User: The target is small ribosomal subunit protein uS15 from Thermus thermophilus. Where does this 65-residue minibinder sit on it?

Target sequence: PITKEEKQKVIQEFARFPGDTGSTEVQVALLTLRINRLSEHLKVHKKDHHSHRGLLMMVGQRRRLLRYLQREDPERYRALIEKLGIRG

Starting binder: MDEDEELSEDEIYELMDKYRDELHEVIKLLIAGESVEKVKEVADKLGGEEFKRLVKAYLDFMENN

Predicted starting complex, target first:
Amino acid sequence: PITKEEKQKVIQEFARFPGDTGSTEVQVALLTLRINRLSEHLKVHKKDHHSHRGLLMMVGQRRRLLRYLQREDPERYRALIEKLGIRG
Amino acid sequence: MDEDEELSEDEIYELMDKYRDELHEVIKLLIAGESVEKVKEVADKLGGEEFKRLVKAYLDFMENN
């Protein structure tokens, strides 16, 4: 499970301004944290189909947010995917 | 008009077990943020029609949920 401290660290790293908890960057970063953690879980629990569905849902949501950001602000999009190390 | 090629939930679980290694490679691409085009390209090289049906179901679920 993701701790409150881990979540707060990601929020602070990706916030666009002090107090930002809801920008697209923060949302994508939190999804990425959750995706990566669940991926590690599935390496051990290979037949956990419920969690596998959850992983796909989160990947889809992240893709939708990234498409939105790319349309609205390509510079922010490029900076975000570079910082997270994911393909844009 | 919908096609009658959709996999049932039970069929999806069976295929997930059968193609576990191939599916793992597809999942890595999805996690990395690769395009749907790239994922389909790789899937075509990894397996035949049965696996491609599984991957199609995967991508459809991801896009609709």
């Amino acid at each position: 499970p993701i701790t409150k401290e881990e979540k707060q660290k990601v929020i602070q790293e990706f916030a666009r301004f002090p107090g930002d908890t809801g920008s697209t960057e923060v949302q994508v970063a939190l999804l990425t944290l959750r995706i990566n953690r669940l991926s590690e879980h599935l390496k051990v629990h290979k037949k956990d189909h419920h969690s596998h569905r959850g992983l796909l849902m989160m990947v889809g949501q992240r893709r939708r947010l990234l498409r939105y950001l790319q349309r609205e602000d390509p510079e922010r999009y490029r900076a975000l995917i570079e910082k997270l190390g994911i393909r844009g | 008009m919908d096609e009658d090629e959709e996999l049932s939930e039970d069929e999806i679980y069976e295929l997930m077990d059968k193609y576990r290694d191939e599916l793992h490679e597809v999942i890595k691409l999805l996690i990395a943020g690769e395009s749907v085009e790239k994922v389909k390209e790789v899937a075509d090289k990894l397996g035949g029609e049965e696996f491609k049906r599984l991957v199609k179901a995967y991508l459809d679920f991801m896009e609709n949920n």

Model: It covers a mostly helical surface, where hydrophobic target residues such as I35, L56 and M57 lie among H49, H52 and many basic side chains. Binder helices 1, 2 and 4 make the main starting contacts. Every structure and binding outcome here is computed, not measured.

User: Taking that binder as the baseline, what do H to Q at position 24 and I to V at position 31 do?

Model: Computed binding stays about level, so the baseline stands. In helix 2, Q24 grazes target K43, whereas H24 has no steady partner. V31 preserves the isoleucine's contact with target I35 and its backbone hydrogen bond to R62. Elsewhere, some contacts form and others break.

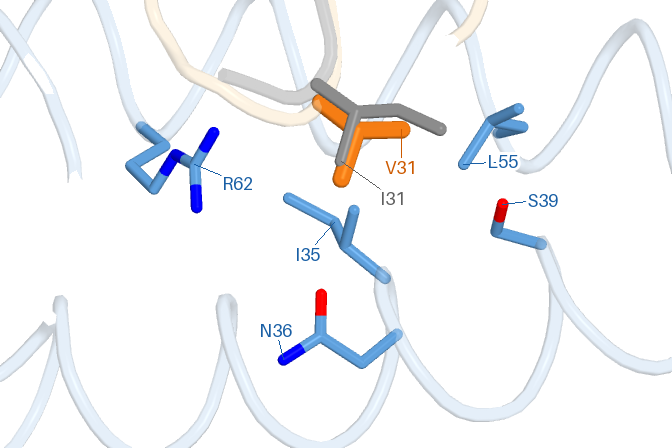
I to V at position 31 near target I35, L55 and R62, with the old side chain gray, the new one orange and target residues blue. In every panel, a dashed line is a polar contact in that particular model; the text counts only contacts that most of the models share.

User: What about M to H at position 16 and D to H at position 17?

Model: This variant is predicted to bind slightly worse and is dropped. In helix 1, M16 lies against target H49 and H52, while histidine keeps only H52. Position 17 remains peripheral. Flexible methionine may fit the two rings better, though neither mutation is isolated.

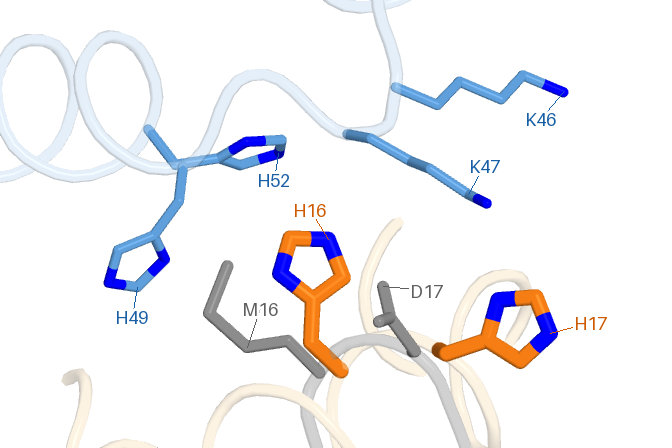
M to H at position 16 and D to H at position 17, with target K47, H49 and H52.

User: And R to P at position 20, H to Q at position 24 and I to L at position 27?

Model: The predicted effect is slightly positive, making this the baseline. In helix 2, L27 reaches target L55 as well as H52. P20 largely gives up the arginine's contact with target K46, and Q24 skims that area. Binder D17 and L23 also settle against target K47 and H52, respectively. Better packing may explain the gain, but the mutations share the credit.

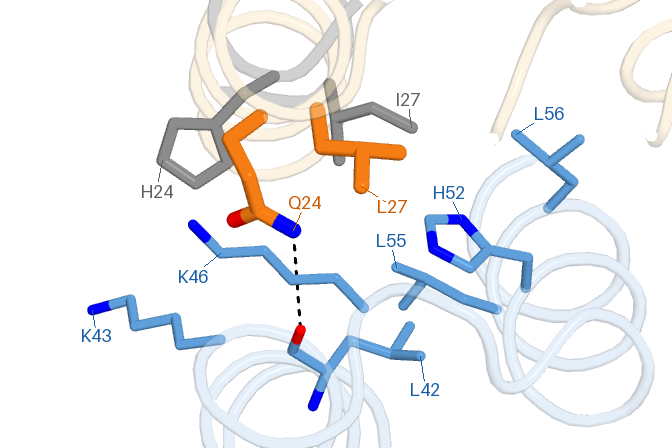
I to L at position 27 and H to Q at position 24, with target K43, H52 and L55.

User: How does Q to E at position 24 fare?

Model: Predicted binding hardly moves, so Q24 stays. Glutamine lightly touches target L42, K43 and K46, and glutamate only K46. Despite the nearby lysines, the new charge finds no salt bridge.

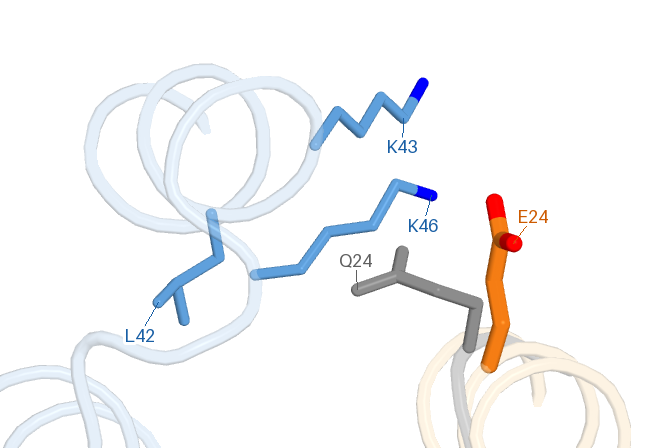
Q to E at position 24, beside target L42, K43 and K46.

User: What comes of A to D at position 32 and V to D at position 36?

Model: Computed binding goes up, and both mutations enter the baseline. In helix 3, V36 only brushes target R63, while D36 forms a salt bridge with it. Position 32 keeps its backbone-to-backbone hydrogen bond with target R87, and binder M62 gains contact with target L56. The new charge pair is a plausible cause.

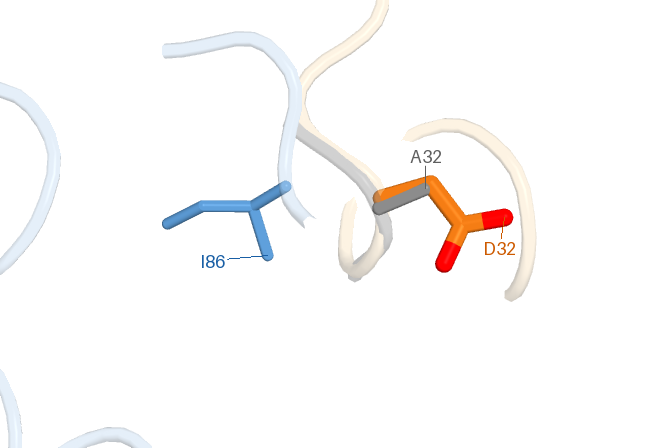
A to D at position 32, near target I86.

User: What does L to Q at position 30 do?

Model: The variant is expected to be a much weaker binder and is discarded. L30, in helix 2, lightly touches target L56, V59, R62 and R63, and glutamine retains only V59 and R62. Binder D17, D21 and Q24 lose polar bonds to target H49, K46 and L42, respectively. Those distant changes suggest that the hydrophobic leucine helps position the helices.

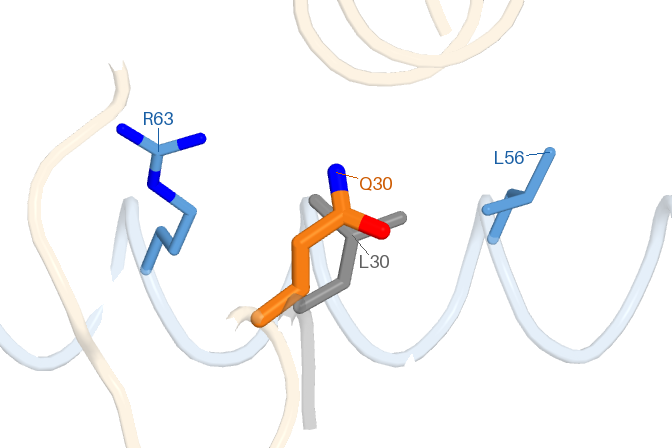
L to Q at position 30, with target L56 and R63.

User: And D to S at position 32 with G to S at position 47?

Model: Computed binding falls sharply, so neither is kept. The binder cannot be placed reliably, leaving no new contacts to explain the result. In the baseline, D32 bonds to target R87 through its backbone, and binder G47 sits in a loop without a steady target partner. That loop may need glycine's flexibility, but this is conjecture.

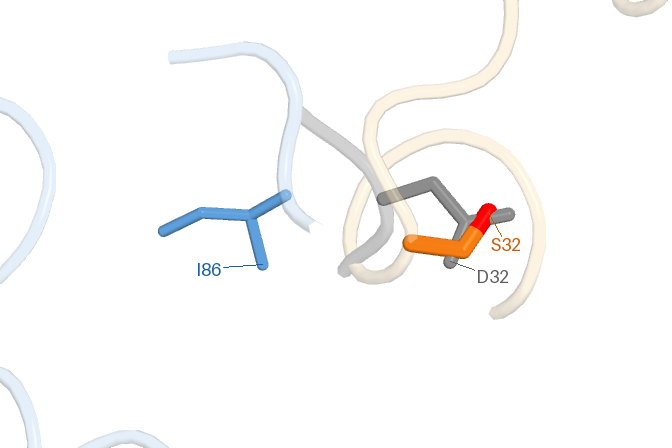
D to S at position 32, near target I86.

User: How about P to Q at position 20 and L to D at position 59?

Model: The predicted effect is strongly negative, and the baseline holds. Q20 meets target K47 where proline has no steady contact, and D59 in helix 4 turns a glancing contact with target R63 into a salt bridge. However, binder D21, Q24 and L27 lose their respective holds on target K46, L42 and L55. The local gains may come at the cost of how helix 2 sits.

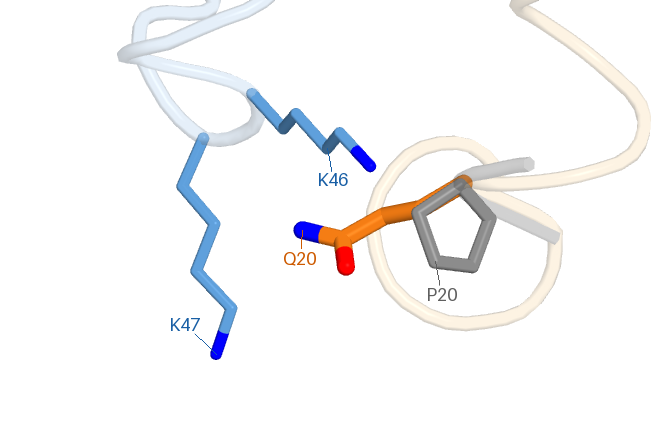
P to Q at position 20, beside target K46 and K47.

User: What happens with D to S at position 2 and Y to L at position 58?

Model: This variant outperforms the baseline in silico and replaces it. Position 2 has no steady target contact either way. In helix 4, L58 still rests on target L56 but lacks the tyrosine's hydrogen bond to H52. A smaller nonpolar side chain may fit better, although no new contact explains the gain and either mutation could contribute.

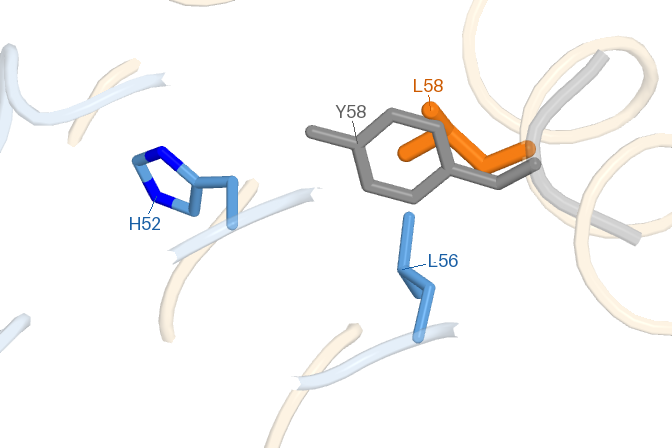
Y to L at position 58, with target H52 and L56.

User: And L to S at position 23 with L to T at position 27?

Model: Computed binding goes down slightly, so both helix 2 leucines stay. S23 loses the contact with target H52, and T27 trades contact with target L55 for a hydrogen bond to H52. Small polar side chains seem to cover this patch less well.

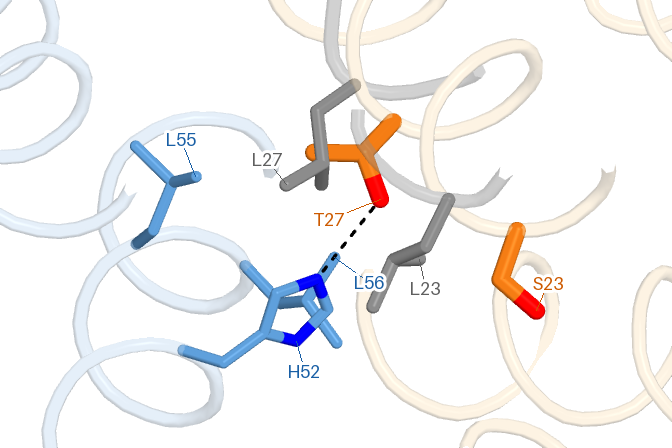
L to S at position 23 and L to T at position 27, with target H52, L55 and L56.

User: What about E to D at position 9 and D to A at position 32?

Model: The predicted effect is neutral, and neither is adopted. In helix 1, the shorter D9 loses the glutamate's salt bridge to target R53, which therefore looks dispensable. A32 keeps the bond to target R87, which uses only backbone atoms.

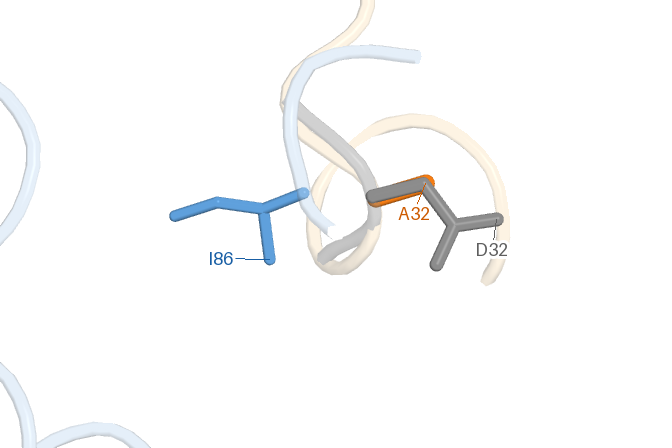
D to A at position 32, near target I86.

User: What does I to V at position 31 do by itself?

Model: It is predicted to bind slightly better and joins the baseline. Valine keeps the contact with target I35 and the backbone bond to R62 while adding L55. Binder E34 also gains a backbone hydrogen bond to target R63. The smaller side chain may nestle closer, though its earlier neutral result, paired with another mutation, suggests that context matters.

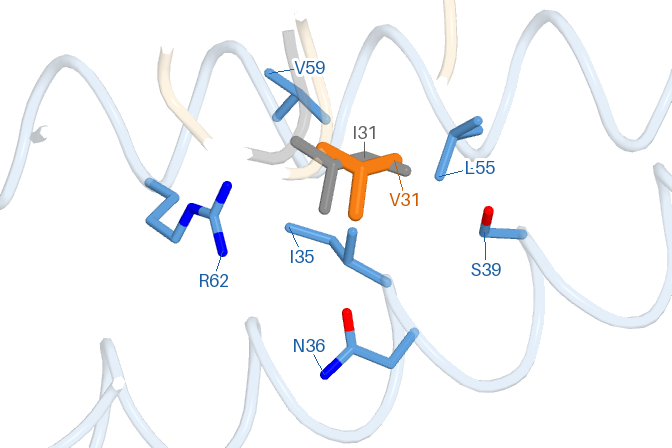
I to V at position 31, among target I35, L55, V59 and R62.

User: How do M to Q at position 16 and Q to G at position 24 fare?

Model: Computed binding is essentially unchanged, and the baseline remains. Q16 only grazes target H49 and H52, and G24 loses the contact with target K43 and the hydrogen bond to the L42 backbone. Binder L27 regains target H52, but the contacts do not fully explain this tolerance.

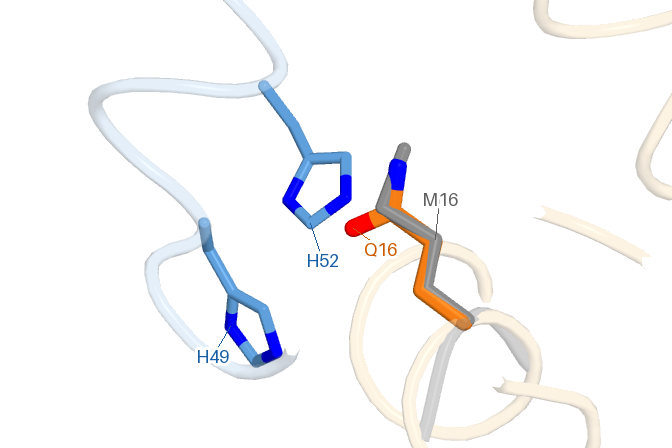
M to Q at position 16, beside target H49 and H52.

User: And E to Q at position 9, Y to T at position 13 and N to D at position 65?

Model: The variant underperforms in silico and is set aside. Q9 loses a faint contact with target R53, while T13, like tyrosine, lies against target H49. At the binder's C-terminal end, both position 65 and M62 lose backbone hydrogen bonds to target R64. A loosened end could be responsible, but the mutations cannot be separated.

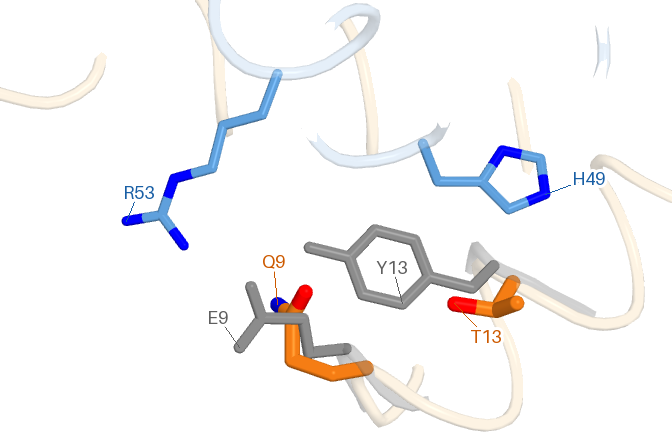
Y to T at position 13 and E to Q at position 9, with target H49 and R53.

User: What about N to Y at position 65?

Model: That is expected to be a weaker binder, so N65 stays. Tyrosine keeps the backbone bond to target R64 and adds contact with M57, so the contacts do not account for the decline.

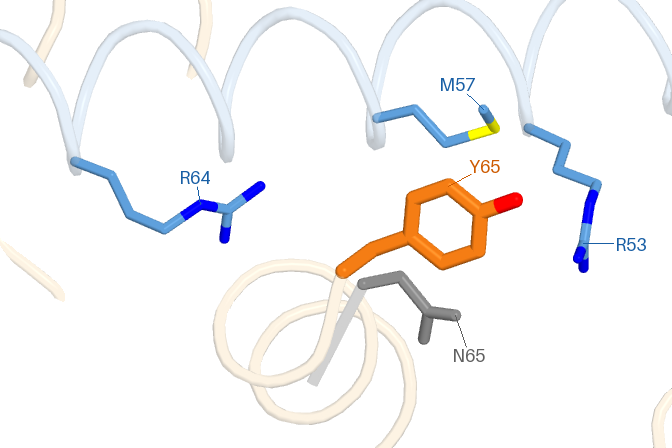
N to Y at position 65, with target R53, M57 and R64.

User: What follows from M to L at position 16 and F to Y at position 61?

Model: Computed binding goes down, and neither is carried forward. L16 keeps target H49 but loses H52. In helix 4, Y61 keeps target L56 and M57 but loses R53, and binder M62 slips off target L56. Since glutamine at position 16 is tolerated in another variant, the added hydroxyl by this hydrophobic patch is a reasonable but unproven suspect.

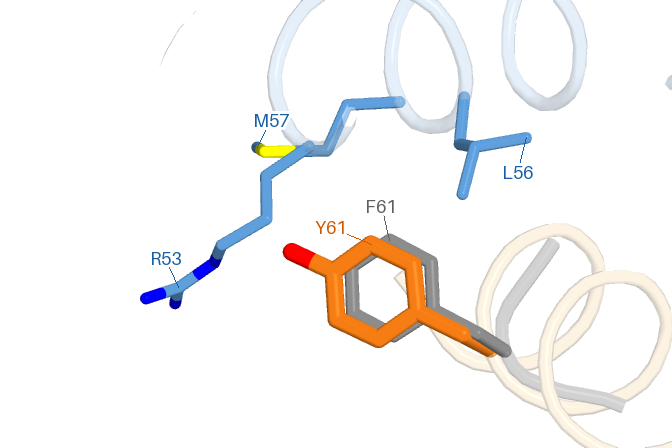
F to Y at position 61, with target R53, L56 and M57.

User: And Y to F at position 13 with D to A at position 32?

Model: It is predicted to bind about equally well, leaving the baseline in place. F13 still leans on target H49, suggesting that the hydroxyl is unnecessary, and A32 keeps the backbone bond to target R87.

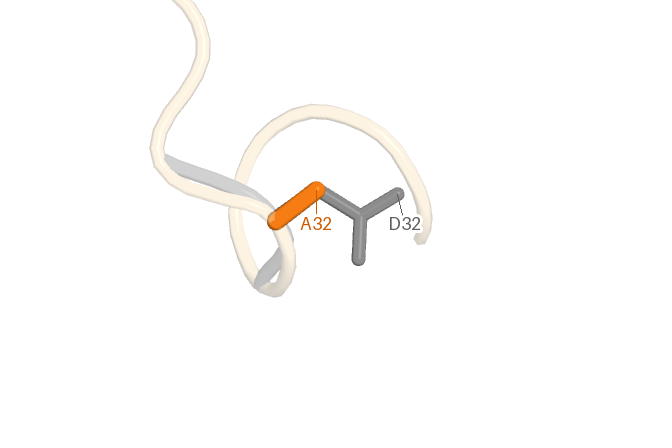
D to A at position 32, with no target residue near enough to be drawn.

User: Which design is best overall?

Model: The current baseline, which is predicted to bind far better than the start and has a confidently modelled interface. It carries P20, Q24, L27, D32, D36, S2, L58 and V31.

Final binder: MSEDEELSEDEIYELMDKYPDELQEVLKLLVDGESDEKVKEVADKLGGEEFKRLVKALLDFMENN

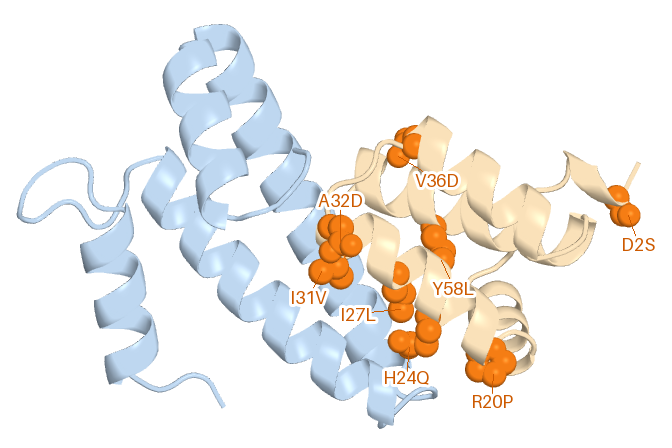
The whole final complex, with the target pale blue, the binder pale orange and side chains that differ from the start as orange spheres.

User: What does this target want from a binder?

Model: The predictions favor a nonpolar center with acidic residues beside it. Binder L23 covers target H52, V31 meets target I35 and L55, and binder L58, F61 and M62 gather around target L56. Leucine is favored at binder position 27 and especially at 30. Binder D36 and E63 pair with target R63, and E63 also with target R67.

Binder Y13, M16 and D17 surround target H49, with some latitude at positions 13 and 16. Backbone bonds link binder positions 31, 32 and 65 to target R62, R87 and R64, respectively. Position 32 accepts alanine or aspartate, while 65 does best with asparagine.

The predictions argue against glutamine at binder position 30 and tyrosine at 65. Less certainly, because the mutations come in combinations, they disfavor small polar residues at 23 and 27, serine at 47, aspartate at 59 and tyrosine at 61. An added salt bridge or hydrogen bond appears useful only when the surrounding nonpolar packing survives.